The target was the GDSL esterase/lipase 2-like protein from fabids, or possibly one domain of it: MNGGRKFGFLGLWNSGCLPASRAHSEDGSCLEEASFLTKLHNKQLSLVLQKLEKQLQGFKYSYTNSYDFITHMTHNPSKYGFKEGKMACCGSGAYRGINSCGGKRGIDNYELCENPNEYVFIDYLHLSERANQFFAHQMWSGNLSVTWPHNLRTLFAVL

The starting binder was a 126-residue nanobody, numbered sequentially along its chain: QVQLVESGGGLVQAGGSLRLSCAASGRTSSIYVDGWFRQAQGKEREFVATIYRTGGLTYYTNSVKGRFTISRDDATNTVYLQMNSLKPEDTAIYYCAASRRPGFLLFFLDDEYDYWGQGTQVTVSS

Predicted starting complex, target first:
């Protein structure tokens, strides 16, 4: 009997659509260079995981497609009960994407949104707590369009 | 464990050229990405160019595309920034930087770079 080796894997987000990346872009669109690098990484990871599943008896995994899930959330914020999918809740500059709140590197003049629960992003690089909760639910019990070949619940509770 | 030293800065007439060098020493085999940033007086440090060691992919801030070229000589652990058609607005302290992060994706953020040089002044007169 070969012992199970169960691992959860998380694809990278669409980093090109972070508020920081939009602030770097001339027209506020997603920064294609960063999105391309993220897609390349995620494709190679997925291919390696499929190869390991075939080659290593007892290897089981859950891969969460963070790229597509977060991208869908940022492009369709109202479907998740958000009002803002591009701009950070706190920060400075365009999209509040220049820095975070709390004065990192001595920056004290930042803007703060009125209701963080309406924002997909809390700051220039990070999901809000509410957006993270949606993401965590997908990892645990998401369907095959988001997690494959198993979500975390199936991986650890059934297999 | 990695030290970066820039050279090649100086005074140049508008329309002229300079080549900056960044010599790396120490545990350089752990570096995956090299970059150039610049800081004009009274302004925030801004991204200029980056080069990935695997695959040689390069990226540039829009204001320097077509005029600046980043390159790397692996044998000497030296990164170059060839600056052509220089303009007065290119006047700044230029810093080289390096990152040891293999999953490095946000090449335009200075927080993503682990090692920094001391800077070299480039002054472009009209």
């Amino acid at each position: 009997m070969n012992g199970g080796r169960k691992f959860g894997f998380l694809g990278l987000w669409n980093s090109g659509c972070l508020p920081a990346s939009r602030a770097h872009s001339e027209d506020g669109s997603c920064l294609e260079e960063a999105s391309f690098l993220t897609k390349l990484h995620n494709k190679q990871l997925s291919l390696v995981l499929q190869k390991l599943e075939k080659q290593l008896q007892g290897f089981k995994y859950s891969y969460t497609n963070s790229y597509d899930f977060i991208t869908h959330m940022t492009h369709n914020p109202s479907k998740y009960g958000f009002k803002e999918g591009k701009m950070a809740c706190c920060g400075s500059g365009a999209y509040r994407g220049i820095n975070s709140c709390g004065g990192k590197r001595g920056i004290d003049n930042y803007e703060l949104c009125e209701n963080p629960n309406e924002y997909v992003f809390i700051d220039y690089l990070h999901l809000s707590e509410r957006a993270n909760q949606f993401f965590a639910h997908q990892m645990w019990s998401g369907n095959l369009s988001v997690t494959w070949p198993h979500n975390l619940r199936t991986l650890f509770a059934v297999l | 464990q990695v030290q970066l030293v820039e050279s090649g800065g100086g005074l140049v007439q508008a329309g002229g050229s300079l080549r900056l060098s960044c010599a790396a020493s120490g545990r350089t085999s752990s570096i995956y990405v090299d970059g150039w940033f610049r800081q004009a007086q009274g302004k925030e440090r801004e991204f200029v160019a980056t080069i990935y060691r695997t695959g040689g992919l390069t990226y540039y801030t829009n204001s320097v595309k077509g005029r600046f070229t980043i390159s790397r000589d692996d044998a000497t652990n030296t990164v170059y920034l060839q600056m052509n058609s220089l303009k007065p607005e290119d006047t700044a302290i230029y810093y080289c930087a390096a990152s040891r992060r293999p999953g490095f994706l946000l090449f335009f953020l200075d927080d993503e770079y682990d090692y920094w040089g001391q800077g070299t002044q480039v002054t472009v007169s009209s």

The site on the target combined helical residues, including Ser15, Ala20, Ser21, His24 and much of the stretch from Glu33 to His41, with loop residues such as Leu12, Leu18, Glu26, Leu31 and Leu125. The nanobody met it mainly through a hydrophobic run of CDR3, from Leu105 to Leu109, joined by Tyr52 and Tyr59 of CDR2 and framework residues Phe47 and Asn62. All structures and effects on binding described here came from prediction, and none from experiment. Each mutant was made from, and compared with, the best design up to that point, called the template.

The first mutant, Leu106→Glu with Phe108→Val, was disfavored by the calculation. In the template, Leu106 lay against target Leu18, and Phe108 was set among target Ala20, Ser21, His24 and Leu31. The mutant could not be placed with confidence. A charge beside a leucine and the removal of a broad ring were both plausible causes.

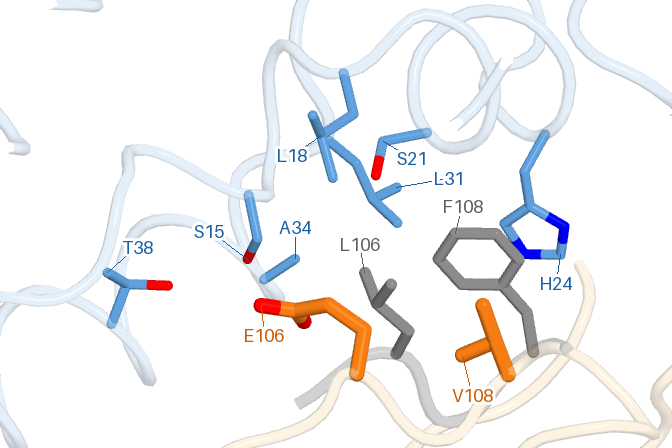
Leu106→Glu and Phe108→Val, overlaid on the template's pose near target Leu18, Ser21, His24 and Leu31, with old side chains gray, new ones orange and target residues blue. Here and below, any dashes link polar atoms that lie close in one sampled model; the text goes by what most predictions agree on, which may be fewer bonds.

Gly103→Tyr with Asp110→Glu was predicted to bind more tightly and became the template. Gly103 had made no stable contact, whereas the tyrosine reached target His41. Position 110 stayed free of the target with either acid. The added ring was therefore the likelier source of the gain, although it was not tested alone.

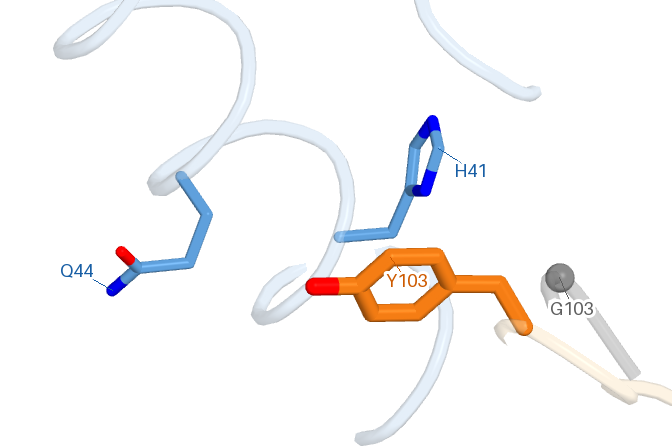
Gly103→Tyr with target His41 and Gln44.

Leu57→Glu with Phe107→Tyr was inferior by the score. Leu57 had grazed target Phe36, Leu37 and Leu40, while Phe107 had rested on target Glu33 and Leu37. No reliable pose emerged. Both mutations brought polar groups toward a largely hydrophobic helix face, where shedding their water may have been costly.

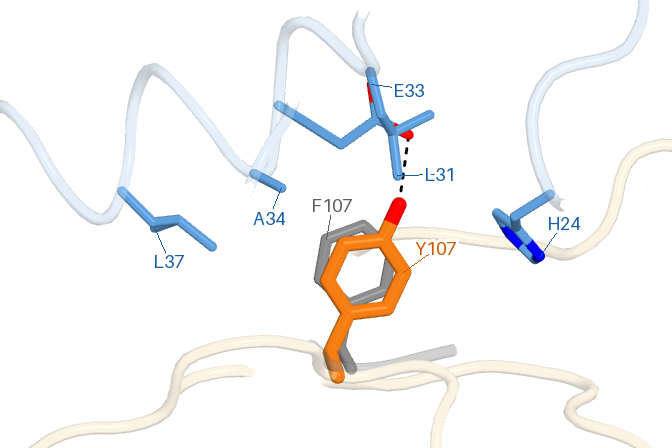
Phe107→Tyr with target His24, Leu31, Glu33, Ala34 and Leu37.

The combination of Tyr52→Val, Thr54→Val and Asp111→Glu was expected to reduce affinity. Tyr52 had covered target Leu37, Thr54 had no lasting partner, and Asp111 had formed a salt bridge with target Arg105 (target Lys104 in the starting design). The mutant's placement was uncertain. A valine might have fallen short of Leu37, but the three effects could not be separated.

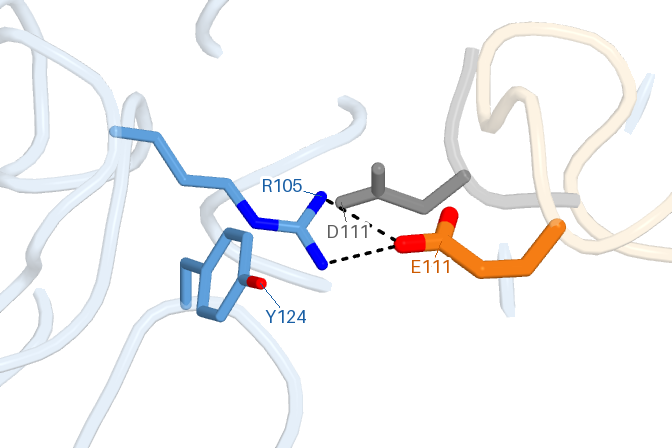
Asp111→Glu with target Arg105 and Tyr124.

Leu105→Met left the predicted affinity about the same, and the template was kept. The leucine had contacted target Leu12, Leu37 and Thr38, whereas methionine only brushed target Ser15 and Ala34. Binder Phe107 gained target Leu31, and binder Leu106 lost target Leu18. That so much packing could be exchanged without penalty suggested that leucine contributed little at position 105.

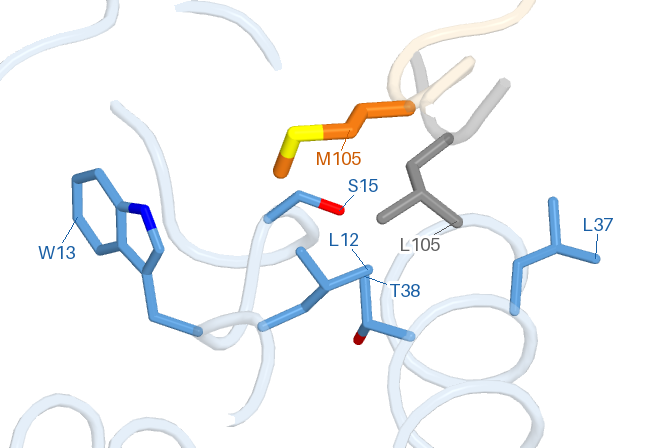
Leu105→Met with target Leu12, Trp13, Ser15, Leu37 and Thr38.

Leu105→Thr was strongly favored by the calculation and was carried forward. Threonine gave up target Leu12 and Thr38, retained Leu37 and formed a hydrogen bond to Ser15. Since this was the only mutation, the gain belonged to position 105. The hydrogen bond may have helped, and the short, β-branched side chain may also have let the loop sit more comfortably against the helix.

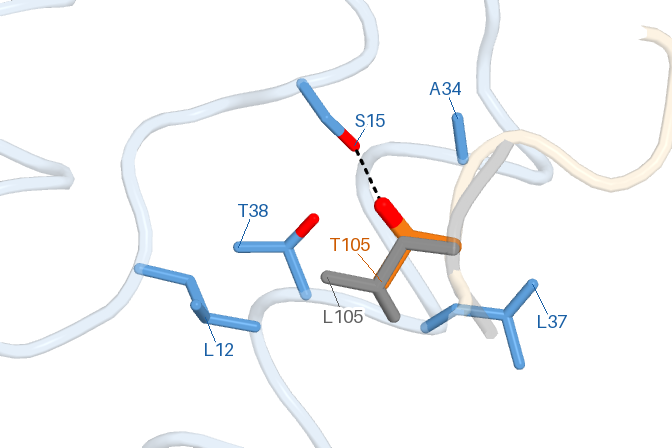
Leu105→Thr with target Leu12, Ser15, Ala34, Leu37 and Thr38.

With Phe108→His, the nanobody was predicted to bind much more weakly. Histidine still touched target Ser21, His24 and Leu31, and even formed a hydrogen bond to Ser21, but it no longer reached Ala20. Binder Asn62 also lost its hydrogen bond to target Glu26. The new polar interaction apparently could not replace the burial of a larger, nonpolar ring.

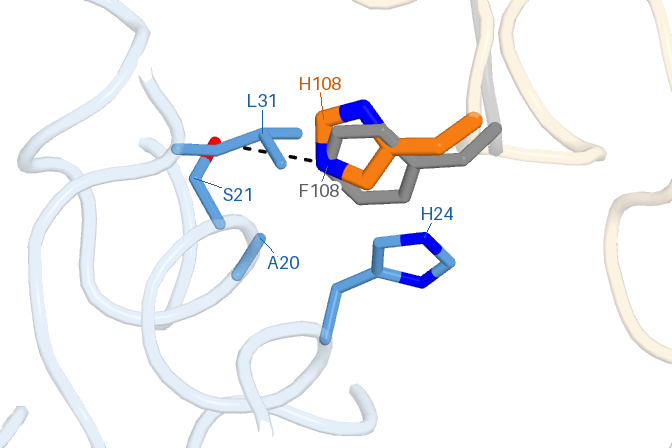
Phe108→His with target Ala20, Ser21, His24 and Leu31.

Arg101→Ser made no appreciable difference to the score and was not retained. Neither side chain engaged the target consistently, so lying in CDR3 did not in itself make this position part of the interface.

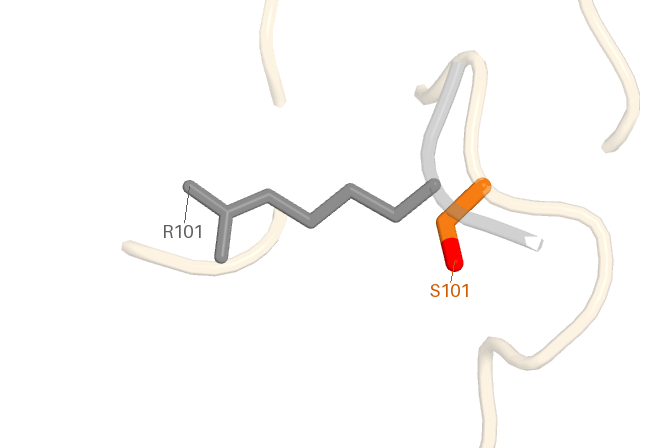
Arg101→Ser, with no target residue near enough to be drawn.

The pair Thr105→Leu and Asp111→Glu was expected to lower affinity. The restored leucine held no persistent contact, forfeiting threonine's interactions with target Ser15 and Leu37, and binder Phe107 also lost Leu37. Glu111 replaced the salt bridge to target Arg105 with a hydrogen bond to target Tyr124. The result agreed with the earlier preference for threonine over leucine, though the longer acid may have contributed.

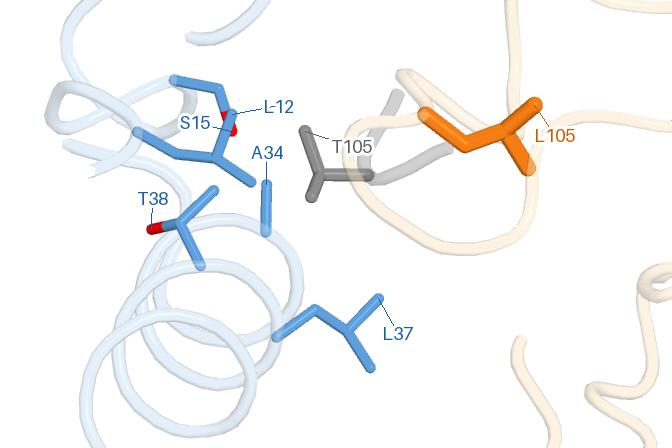
Thr105→Leu with target Leu12, Ser15, Ala34, Leu37 and Thr38.

Leu106→Tyr with Asp111→Gln proved far inferior by the score. In this template Leu106 fitted against target Ser15 and Leu18, and Asp111 paired with target Arg105. The model found no dependable arrangement for the mutant. The tyrosine may have been too bulky, and neutral glutamine could not have preserved the salt bridge.

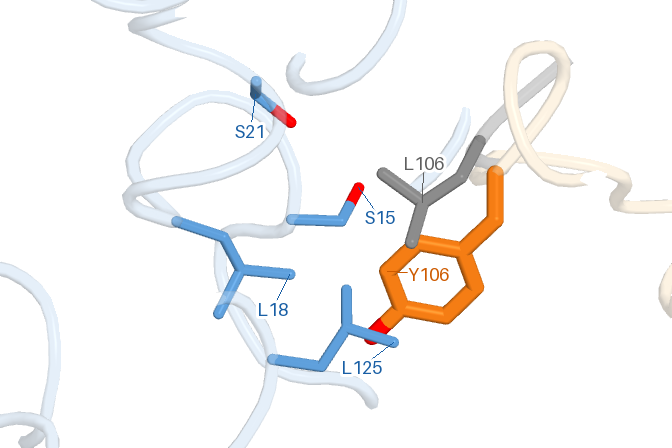
Leu106→Tyr with target Ser15, Leu18, Ser21 and Leu125.

Leu106→Phe, made alone, was heavily disfavored by the calculation. Leucine's fit against target Ser15 and Leu18 again gave way to an uncertain pose. Because phenylalanine is hydrophobic and lacks tyrosine's hydroxyl, the problem seemed to be the size or flat shape of the ring, which could also have accounted for the preceding result.

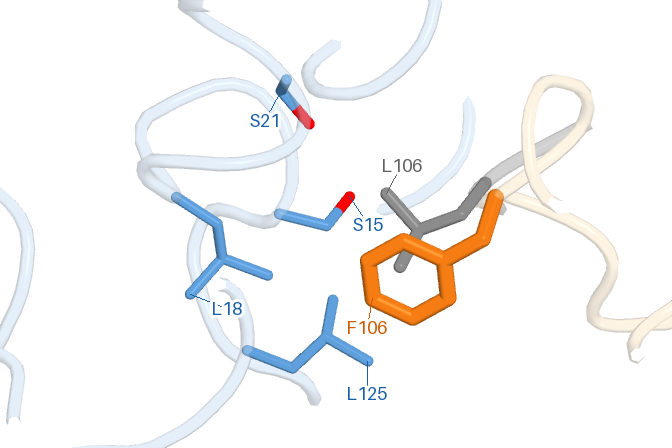
Leu106→Phe with target Ser15, Leu18, Ser21 and Leu125.

Phe108→Leu with Asp111→Gly was predicted to weaken binding greatly. The mutations removed the ring lodged among target Ala20, Ser21, His24 and Leu31, along with the acid paired with target Arg105, and no convincing complex was obtained. Hydrophobicity alone may have been insufficient at position 108, although the lost charge and the flexibility of glycine were competing explanations.

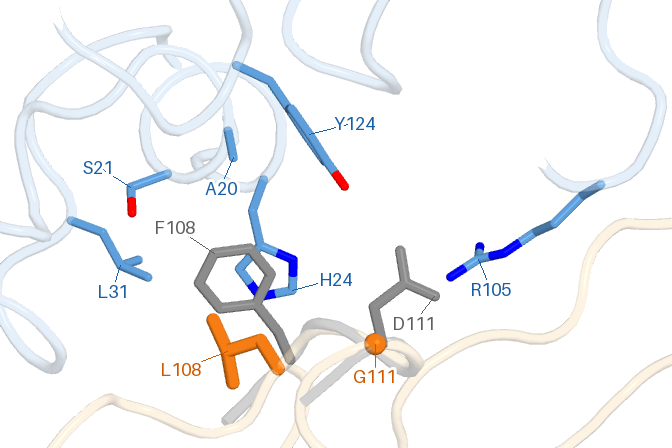
Phe108→Leu and Asp111→Gly, overlaid on the template's pose near target Ala20, Ser21, His24, Leu31, Arg105 and Tyr124.

Together, Gly55→Val, Gly56→Asp and Thr105→Val were expected to enhance affinity, and this mutant became the template. Neither glycine had engaged the target. Val55 now met target Phe36, Asp56 remained without a partner, and binder Leu57 settled onto target Glu33, Phe36 and Leu37. Val105, similar in shape to threonine, lost the hydrogen bond to target Ser15 but lay against Ala34 and Leu37.

Elsewhere, binder Tyr59 left target Leu37, binder Leu106 left target Ser15, and binder Asn62 lost its hydrogen bond to target Glu26. The added CDR2 packing may have outweighed these losses, but no single mutation could be credited. The hydrogen bond at position 105 was evidently dispensable in this combination.

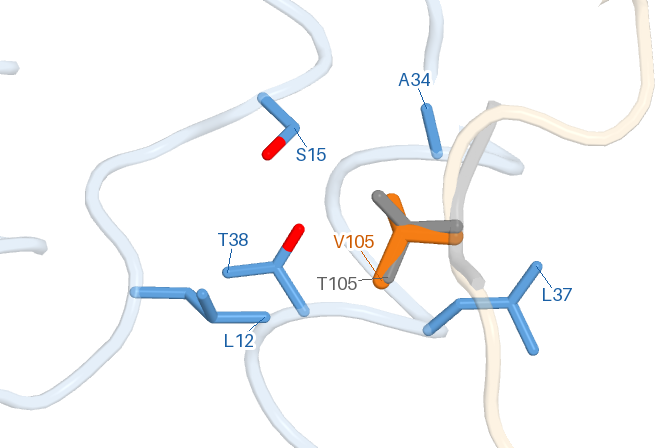
Thr105→Val with target Leu12, Ser15, Ala34, Leu37 and Thr38.

Asp111→Glu on its own was essentially neutral in the calculation and was not adopted. In this template Asp111 no longer held a salt bridge, and glutamate likewise found no stable partner. This hinted that the accompanying mutations had caused the earlier losses involving Glu111, though those templates still had a bridge to disturb.

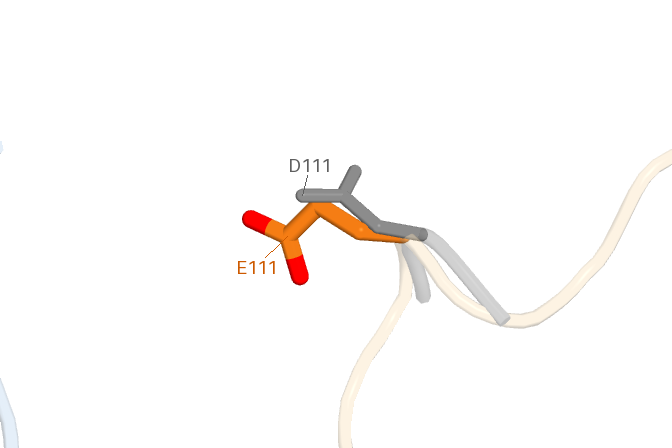
Asp111→Glu, with no target residue within drawing range.

Tyr59→Arg with Val105→Met was expected to reduce affinity sharply. Tyr59 had formed a hydrogen bond to the backbone of target His24 and leaned on target Leu31 and Glu33. Arginine exchanged all of this for a salt bridge to Glu33, while Met105 kept target Ala34 but lost Leu37.

The whole pose shifted. Binder Tyr103 gained target Leu37 and binder Phe107 gained target His24, but binder Leu57 came away from target Phe36 and Leu37, and binder Asn62 from target Glu26. The new charge pair did not appear to compensate for the disrupted packing.

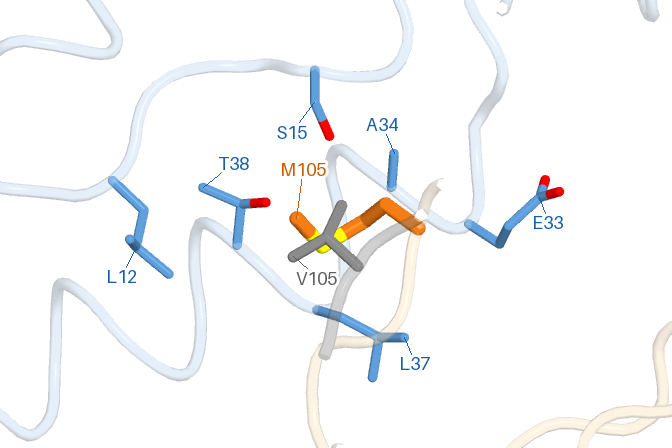
Val105→Met with target Leu12, Ser15, Glu33, Ala34, Leu37 and Thr38.

Tyr32→His scored about level with the template, which was retained. This CDR1 position made no regular contact with either ring, consistent with an interface built mainly from the other two loops.

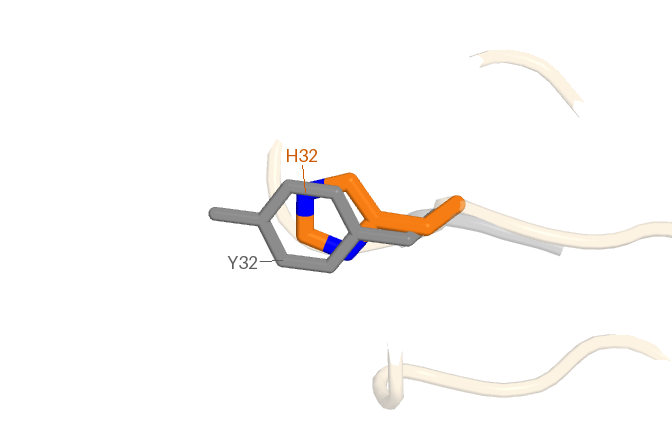
Tyr32→His, with no target residue close enough to appear.

The mutant carrying Phe107→Leu and Phe108→Val was predicted to bind far more weakly. Phe107 had spanned target Leu31, Glu33 and Leu37, and Phe108 had adjoined it over target Ala20, Ser21, His24 and Leu31. With both rings removed, the nanobody had no well-defined position. The smaller aliphatic side chains probably left too much of this continuous surface uncovered.

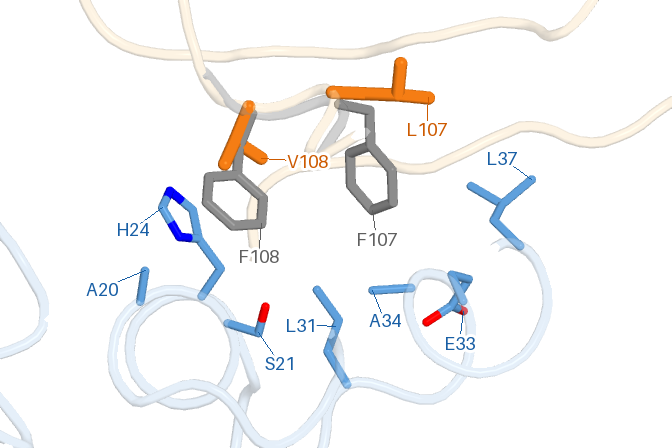
Phe107→Leu and Phe108→Val, overlaid on the template's pose near target Ala20, Ser21, His24, Leu31, Glu33, Ala34 and Leu37.

Val105→Phe with Phe107→Met was markedly inferior by the score. Phe105 gave up target Ala34 but spread across Leu12, Leu37, Thr38 and His41. Met107 retained only target Glu33, losing Leu31 and Leu37, and binder Val55 and Leu57 both separated from target Phe36. Wider contact at position 105 thus came with losses nearby, perhaps because the large ring propped the nanobody away from the helix or because methionine anchored it less well.

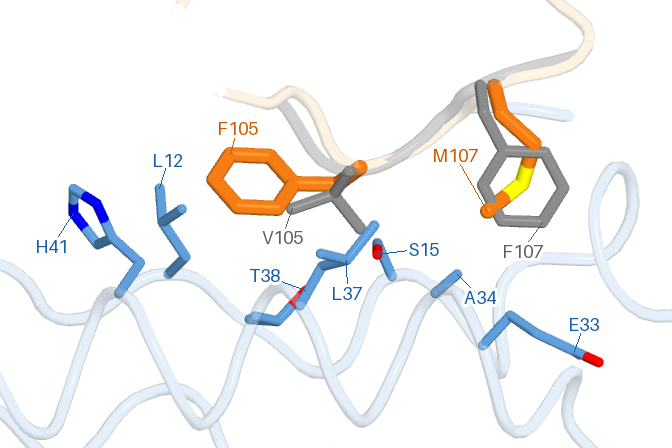
Val105→Phe and Phe107→Met with target Leu12, Ser15, Glu33, Ala34, Leu37, Thr38 and His41.

The best design overall carried Gly55→Val, Gly56→Asp, Gly103→Tyr, Leu105→Val and Asp110→Glu. It was predicted to bind much more tightly than the starting nanobody, although its interface was modelled with only moderate confidence. Its sequence was: QVQLVESGGGLVQAGGSLRLSCAASGRTSSIYVDGWFRQAQGKEREFVATIYRTVDLTYYTNSVKGRFTISRDDATNTVYLQMNSLKPEDTAIYYCAASRRPYFVLFFLEDEYDYWGQGTQVTVSS

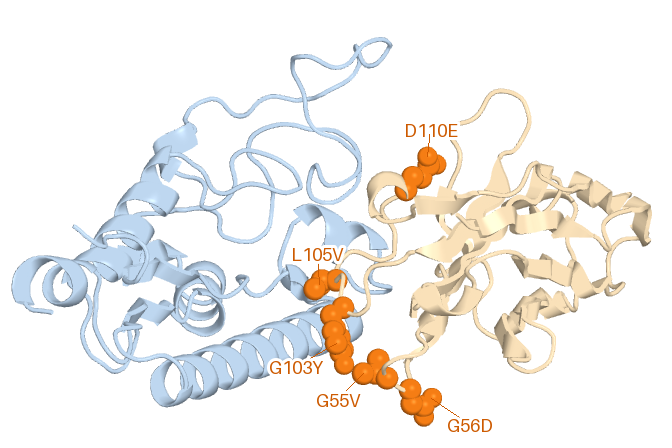
The final complex, with the target pale blue, the binder pale orange and the side chains that differ from the start as orange spheres.

The predictions favored a largely hydrophobic binder surface centered on CDR3. They preferred phenylalanine at position 108, over target Ala20, Ser21, His24 and Leu31, and at position 107, over target Leu31, Glu33 and Leu37, though the latter was only changed in combination. Position 106 was best left as leucine beside target Leu18, and position 105 suited a small β-branched residue, threonine or valine, beside target Leu37. Around this core, the best design placed Tyr103 on target Leu40, Leu109 on target Leu125, and Tyr52, Val55 and Leu57 along target Phe36 and Leu37, while Tyr59 bonded to the backbone of target His24.

The calculations argued against rings at position 106 and smaller or more polar side chains at 108 and, less directly, against bulk at 105 and acids at 57 or 106. Binder positions 32, 101 and, in the last template, 111 tolerated the substitutions tried. Above all, the predictions favored preserving close nonpolar packing over trading it for a new hydrogen bond or salt bridge at positions 108 and 59.